Side-chain replacements in a nanobody against a TY-Chap domain protein

The target was a TY-Chap N-terminal domain-containing protein from an Acidobacteriota bacterium. Its site comprised several strands and their adjoining loops, bearing aromatic, polar and acidic side chains.

Target sequence: MKLSDAGGEIYAGLLDLMSEGGPGNFMVVSAGDIYVQFAGNPGNTHIHCESISNEYLPRKSKMSKKDIETLKSFGFVLGGDQIENFSRSYDIPTEDQARELADLTVRILKEVYGVAAAADVQIELSLE

Starting nanobody: EVQLVESGGGLVQAGGSLRLSCVASGIIIRGNPVAWYRQPPGNERDWVATILVTYTEIADSVKGRFTVSRDNAKNTLYLQMNSLEPEDTATYYCWDPLRNIWGQGTLVTVSS

Co-folded model of the target and the binder:
């Protein structure tokens, strides 16, 4: 589906991470080598979020220093040493907060990684 | 072509240990989401573990006995299985959810 149309499905997936499946729940939103991914657990409104770091990106897709500062301004941190991903935990107990995280995910792909609004994205949802 | 190949299975006595490997080709395993599953004889696949880059979760039934890791230099995932029980007898698979690709599996048999 197009990035510009993905917000609703990302939102629905976030709700499922908190209400269905089990402790193995995750979702990956990707465009080629670029992703934002989530882990969750039913009955828990805390969502683990990871955004792909330059360590795992091809040269053409690497974030600039400004892009990294934008990602950090959303509260993401690069864990441990430089070989880890950008991550942040969210608490999204309301539908509005889940919608805001879904919209932020689209915004990250577009503004941090430069994914075009008309580009195809894939959403993989695993509920375990 | 992307492939995942499991190895390290075999026959082991209850209380023993095994380390399974999942070697990836055609992708770079570091930074890729991966999961371990198992399929007991005559049963459906059961989730065992999920490995994201900065997040790991293990099924409650094996938590404390099984651990997961990556060796990014070797393009390999590991499943370390300790204190094995007969109920752990299964074919073990690794899975790439991004491409929906499964390995061929490695059989673990735990005898009492």
């Amino acid at each position: 589906m197009k990035l510009s149309d993905a917000g609703g499905e990302i939102y629905a997936g976030l709700l499922d991470l908190m209400s269905e499946g089990g402790p193995g729940n995750f979702m990956v939103v990707s465009a080629g080598d670029i992703y934002v991914q989530f882990a969750g657990n039913p009955g828990n409104t805390h969502i683990h979020c990871e955004s792909i770091s330059n360590e795992y990106l091809p040269r053409k897709s690497k974030m600039s220093k400004k892009d990294i500062e934008t990602l950090k301004s959303f509260g993401f941190v690069l864990g441990g040493d430089q070989i880890e991903n950008f991550s942040r935990s969210y608490d999204i107990p309301t539908e509005d907060q889940a919608r805001e995280l879904a919209d932020l995910t689209v915004r990250i792909l577009k503004e941090v990684y430069g994914v075009a609004a008309a580009a195809d994205v894939q959403i993989e949802l695993s509920l375990e | 072509e992307v492939q995942l190949v499991e190895s390290g299975g075999g026959l082991v006595q209850a209380g023993g240990s095994l380390r399974l490997s999942c070697v990836a080709s055609g992708i770079i395993i570091r930074g890729n989401p991966v999961a371990w599953y198992r399929q007991p004889p005559g049963n459906e696949r059961d989730w065992v573990a999920t490995i994201l880059v900065t997040y790991t979760e293990i099924a409650d039934s094996v938590k404390g006995r099984f651990t997961v890791s990556r060796d990014n230099a070797k393009n390999t995932l590991y499943l370390q299985m300790n204190s094995l029980e007969p109920e752990d007898t299964a074919t073990y698979y690794c899975w790439d959810p991004l491409r929906n690709i499964w390995g061929q599996g490695t059989l673990v048999t735990v005898s009492s």

All structures and outcomes were obtained by computation, and none was measured experimentally. Numbering runs sequentially along each chain, without antibody conventions, and residues belong to the binder unless marked as the target's.

(1) With proline in place of Arg30 and arginine in place of Gly31, the interface was predicted to become much weaker. In CDR1, Arg31 paired with target Asp33, but Arg30's salt bridge to target Glu55 and Gly31's backbone hydrogen bond to target Tyr35 disappeared. Both replacements restrict the backbone, which may have distorted the loop.

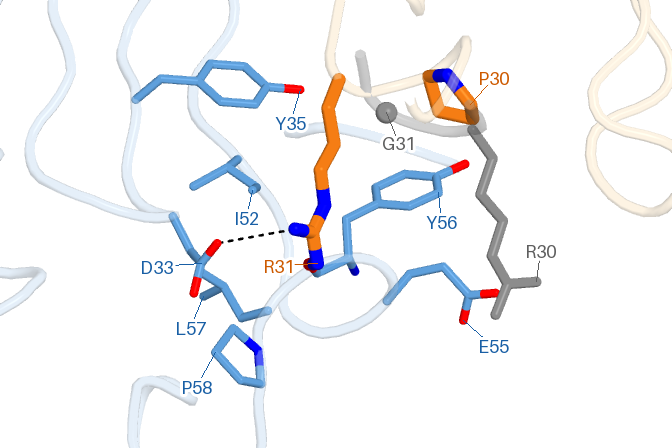
Pro30 and Arg31 near target Asp33, Tyr35, Glu55 and Tyr56, with old side chains gray, new ones orange and target residues blue. Throughout, dashed lines are the polar contacts of just the one model drawn; only those that persist from model to model count as bonds in the text.

(2) Methionine in place of Pro33, alanine in place of both Thr50 and Val53, and tyrosine in place of Pro97 greatly impaired predicted binding. The original residues had covered target Phe26, Val28 and Tyr56. The alanines may have thinned this packing, but the candidate could not be placed reliably.

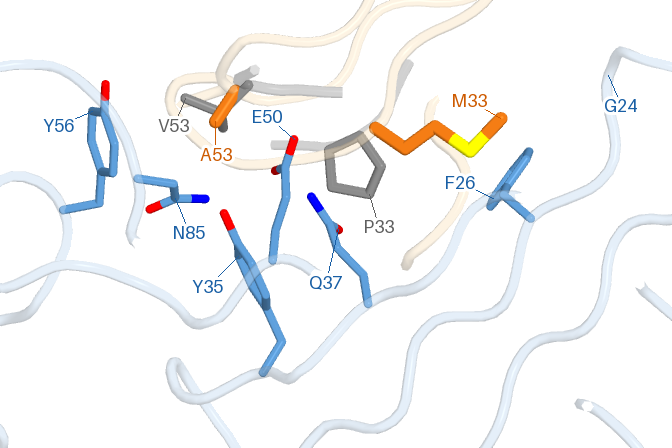
Met33 and Ala53, overlaid on the earlier pose, near target Phe26 and Tyr56.

(3) Phenylalanine in place of Leu52 and asparagine in place of Thr54 greatly boosted predicted binding. In CDR2, leucine had touched only target Gln37, whereas the broader ring also reached target Phe26, Phe38 and Glu50. Asn54 kept the backbone bond to target Glu50 and exchanged threonine's other hydrogen bonds, to target His48 and Glu50, for bonds to target Ser87 and the backbone of target Asn85. Its amide, both donor and acceptor, plausibly suited this polar patch. This candidate became the running best.

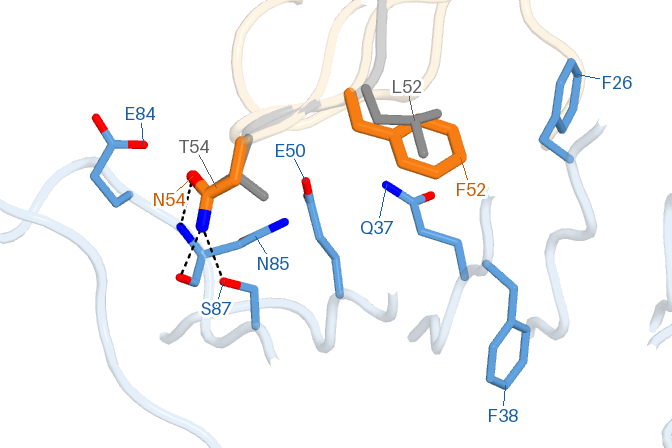
Phe52 and Asn54 near target Phe26, Glu50, Asn85 and Ser87.

(4) With asparagine in place of Gly31 and threonine in place of Tyr55, binding was expected to be far poorer. Gly31 had bonded to target Tyr35, and Tyr55 had rested on target Ala39 and His48. No dependable complex emerged, so crowding in CDR1 and lost aromatic packing remained conjectures.

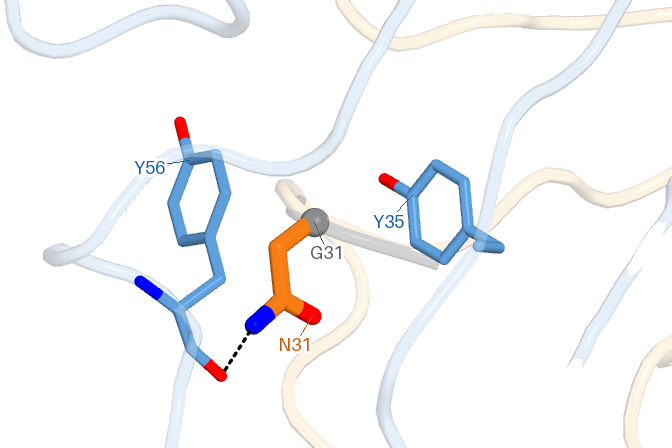
Asn31 near target Tyr35 and Tyr56.

(5) With valine in place of Ile28 and leucine in place of Phe52, the modelled interface became neither appreciably stronger nor weaker. Position 28 lost its hold on target Tyr56, and leucine reached only target Gln37 and Glu50. This tolerance hinted that Asn54 had supplied much of the earlier gain, although it was never tested alone. The running best was retained.

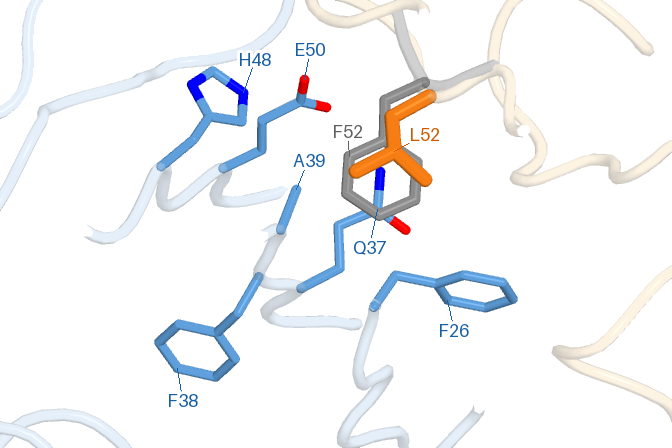
Leu52 near target Phe26, Gln37 and Glu50.

(6) Valine in place of Arg30 and histidine in place of Tyr55 made essentially no difference to predicted binding, and neither was kept. Valine still touched target Tyr56 but lacked arginine's salt bridge, by then with target Glu84. His55 hydrogen-bonded to target Glu50 without covering target Ala39 and His48. New contacts elsewhere, including a bond from Arg70 to target Tyr56, may have compensated.

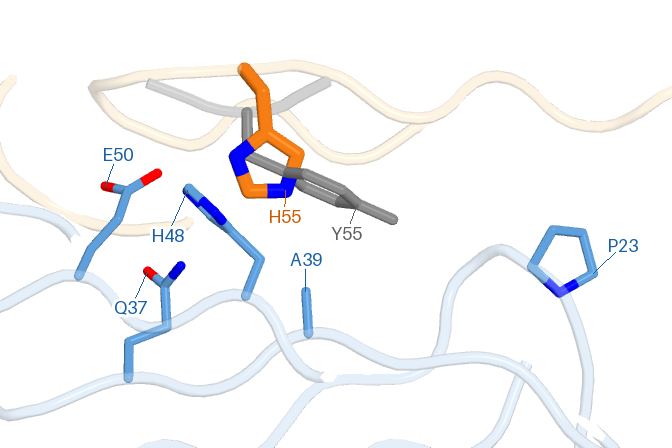
His55 near target Ala39, His48 and Glu50.

(7) Lysine in place of Arg30 and phenylalanine in place of Leu98 reduced predicted binding. Lysine preserved the charge but paired with target Asp33 instead of Glu84, while position 98 in CDR3 exchanged target Tyr35 for Val28. Tyr55 also lost its backbone bond to target Glu50, suggesting that the disturbance extended to CDR2.

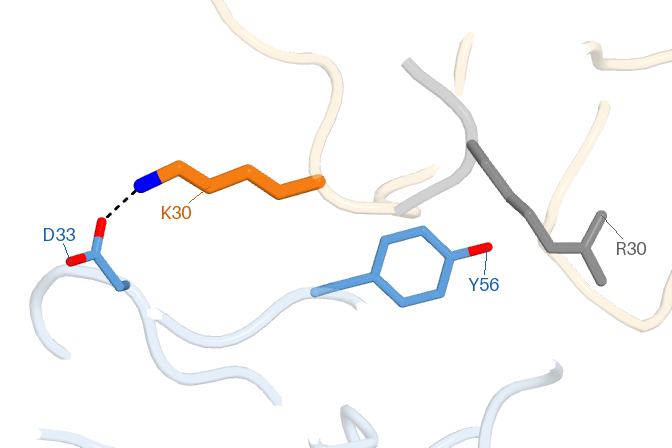
Lys30 near target Asp33 and Tyr56, with the old binder overlaid on the new pose.

(8) With leucine in place of Ile28, methionine in place of Arg30, serine in place of Thr50 and arginine in place of Glu57, binding was expected to be far poorer. Leu28 left target Tyr56, Met30 could form no salt bridge, and serine, lacking threonine's methyl group, only grazed target Phe26. Arg57's new hydrogen bonds to target Pro23 and Asn41 apparently failed to offset these losses.

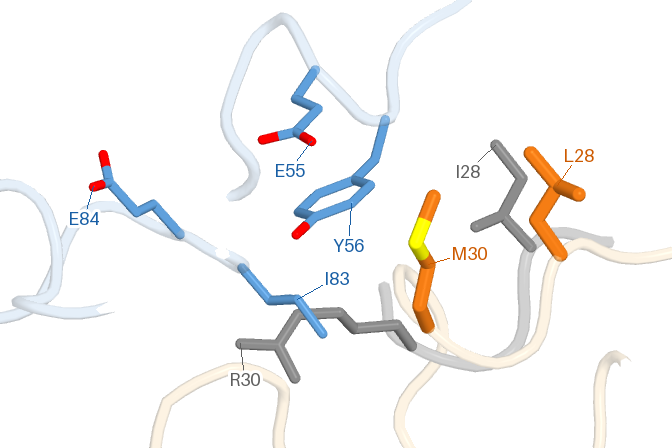
Leu28 and Met30 near target Tyr56 and Glu84.

(9) With arginine in place of Asn54 and tyrosine in place of Glu57, the interface was predicted to become much weaker. Glu57 had lain against target Pro23, and Asn54 had bonded to target Glu50, Asn85 and Ser87. Arginine was perhaps too long for that niche, despite the nearby acids, but the candidate's placement was too uncertain to tell.

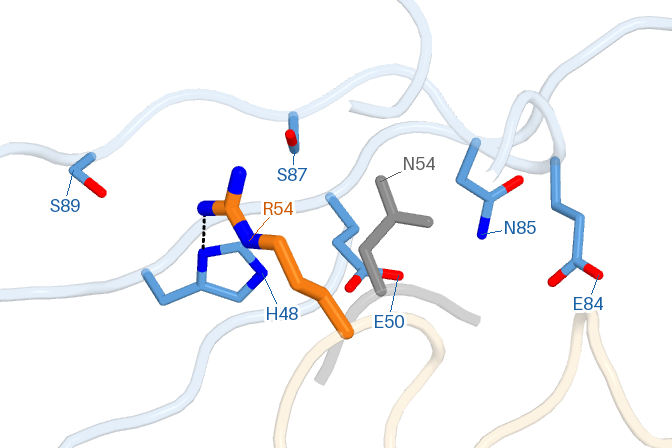
Arg54 near target Glu50, Asn85 and Ser87.

(10) Tyrosine in place of Ile29, glutamine in place of Glu57, phenylalanine in place of Pro97 and lysine in place of Asn100 improved predicted binding. At previously unengaged positions, Tyr29 met target Tyr56 and Lys100 formed a salt bridge with target Glu124. Gln57 moved from target Pro23 to Gly24 and bonded to the backbone of target Asn25, while Phe97 extended CDR3's coverage from target Phe26 to Val28 and Glu124. Aromatic packing and charge pairing may both have helped, and all four replacements entered the running best.

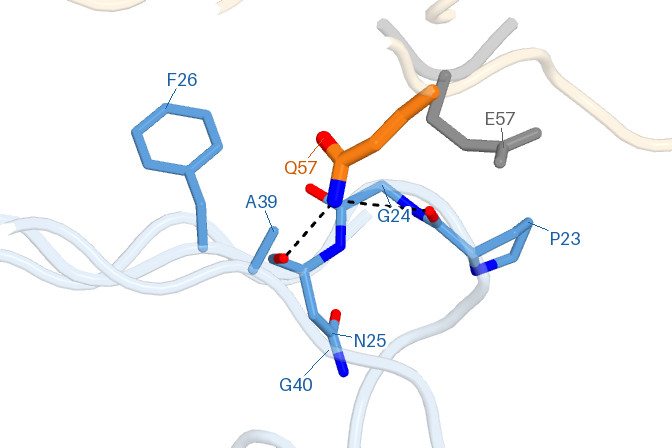
Gln57 near target Pro23, Gly24 and Asn25.

(11) Tyrosine in place of Ile58 and arginine in place of Leu98 boosted predicted binding. Tyr58, like isoleucine, merely brushed target Pro23, and Arg98 scarcely reached target Gly32, where leucine had lacked a steady partner. Elsewhere, Asn32 settled against target Tyr35. These contacts did not clearly explain the gain, but both replacements were carried forward.

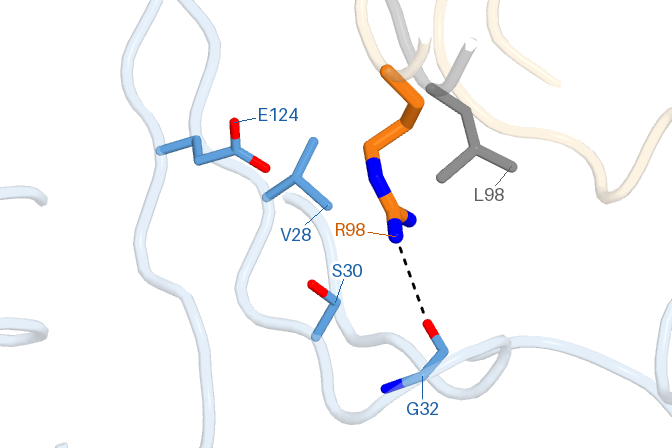
Arg98 near target Val28, Gly32 and Glu124.

(12) With isoleucine in place of Arg30, valine in place of Asn32, phenylalanine in place of Thr50 and asparagine in place of Val53, binding was expected to be poorer. Ile30 and Val32 retained contact with target Tyr35, Phe50 added target Gly24, and Asn53 bonded to target Tyr56. However, backbone bonds from Gly31 to target Tyr35 and from positions 53 and 54 to target Glu50 vanished, probably outweighing the added packing.

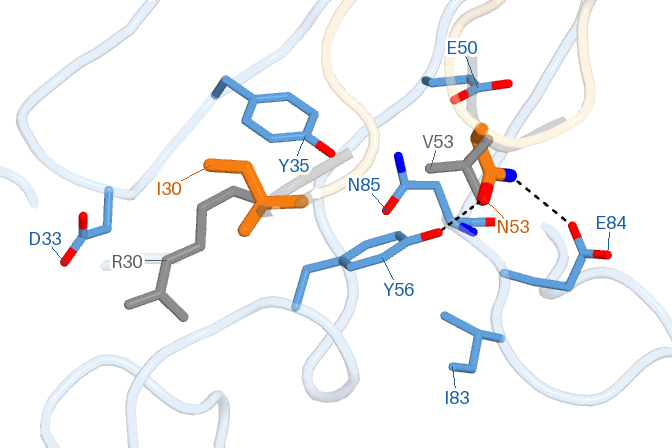
Ile30 and Asn53 near target Tyr35, Glu50 and Tyr56.

(13) With threonine in place of Gly31 and methionine in place of Phe52, the modelled interface became much weaker. Methionine preserved the ring's partners, whereas Thr31 pressed against target Tyr35 and Tyr56 and lost glycine's backbone bond to target Gln37. Tyr29 and Arg30 gave up contacts with those tyrosines, suggesting that the new side chain displaced the loop.

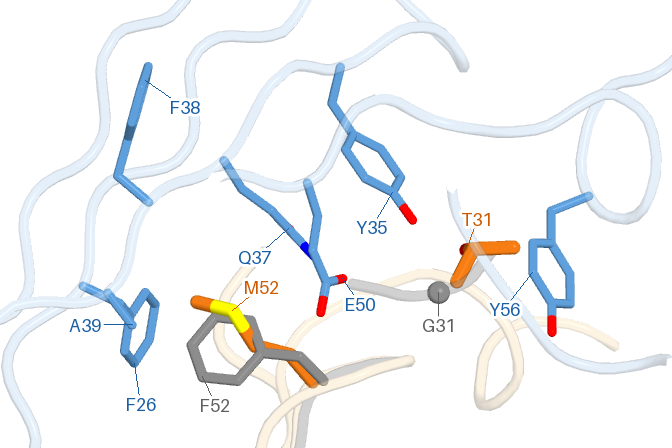
Thr31 and Met52 near target Phe26, Tyr35, Gln37 and Tyr56.

(14) Leucine in place of both Pro33 and Thr50 greatly impaired predicted binding. Both leucines still touched target Phe26, but position 33 lost target Val28. Leu50 reached target Gly24, while Gln57 lost both that contact and its bond to target Asn25. Two larger side chains may have overfilled this region.

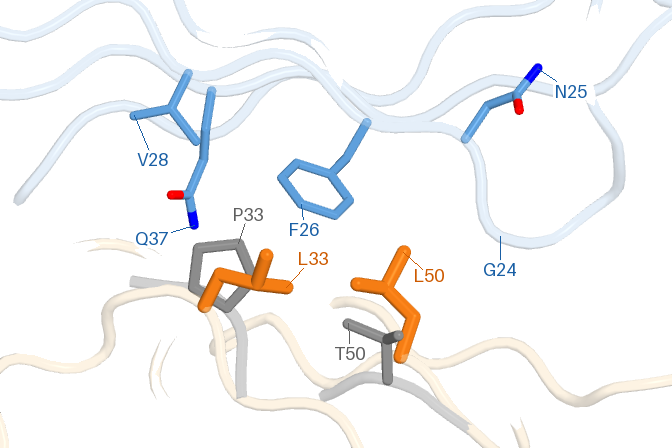
Leu33 and Leu50 near target Gly24, Phe26 and Val28.

(15) Isoleucine in place of Tyr29, glutamate in place of Pro33, tyrosine in place of Phe52 and leucine in place of Phe97 sharply reduced predicted binding. Tyr29 had touched target Tyr56, and the other three had surrounded target Phe26. Burying a carboxylate there would probably be costly, although no trustworthy arrangement was available to confirm this.

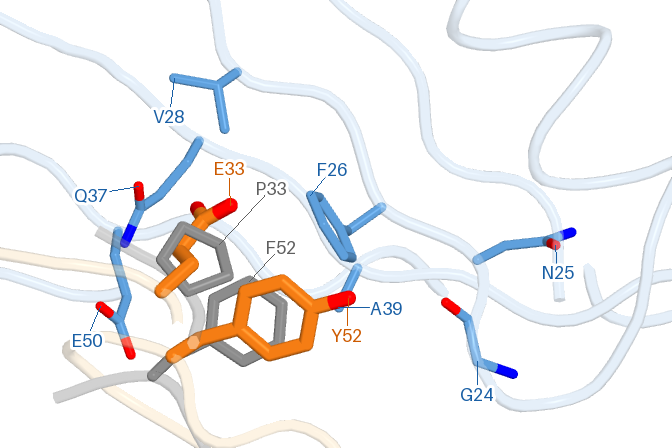
Glu33 and Tyr52, overlaid on the earlier pose, near target Phe26, Val28 and Gln37.

(16) With glycine in place of Arg30 and tryptophan in place of Phe52, binding was expected to be poorer. Glycine kept the backbone bond to target Tyr35 but lost target Tyr56 and Pro58. Tryptophan spread onto target Phe38, His48 and Glu50, so its added bulk may either have fitted poorly or failed to compensate for the missing arginine.

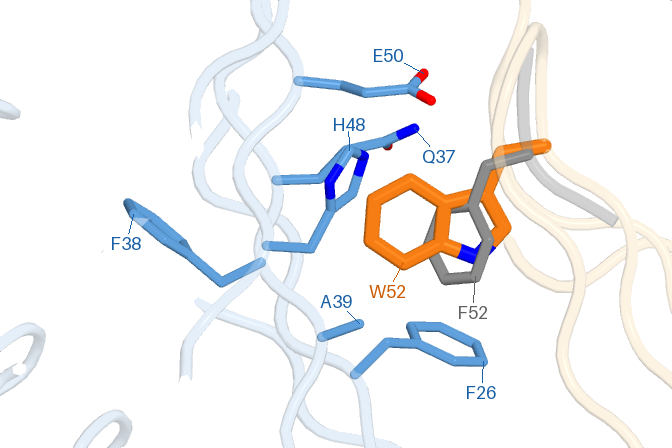
Trp52 near target Phe26, Phe38, His48 and Glu50.

Candidate 11, which incorporated the replacements of candidates 3 and 10, was the best overall. Its interface was modelled confidently, and it was predicted to bind far better than the starting nanobody.

Final sequence: EVQLVESGGGLVQAGGSLRLSCVASGIIYRGNPVAWYRQPPGNERDWVATIFVNYTQYADSVKGRFTVSRDNAKNTLYLQMNSLEPEDTATYYCWDFRRKIWGQGTLVTVSS

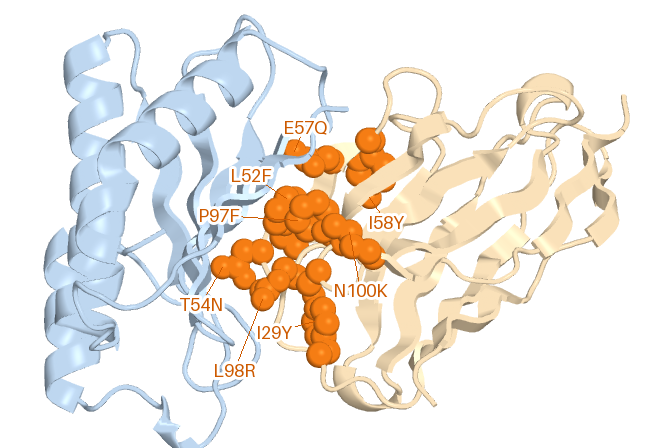
The final complex, with the target pale blue, the binder pale orange and side chains differing from the start as orange spheres.

Taken together, the predictions favored close nonpolar packing around target Phe26 and Val28, supplied by compact Pro33 and Thr50 and the larger Phe52 and Phe97, with leucine also tolerated at position 52. They favored backbone bonds from Gly31 to target Tyr35 and Gln37 and from Val53 and Asn54 to target Glu50, with a short amide at position 54 facing target Asn85 and Ser87. Around this core, the preferred design set aromatic Tyr29 against target Tyr56, neutral Gln57 against target Asn25 and cationic Lys100 against target Glu124, while framework Tyr37 and Trp47 met target Glu128.

The predictions disfavored candidates with a side chain at position 31, longer or charged residues at 33, smaller or bulkier residues at 50, or arginine at 54. Because replacements always came in groups, these preferences remained inferences, but extra packing did not appear to repay the loss of backbone hydrogen bonds.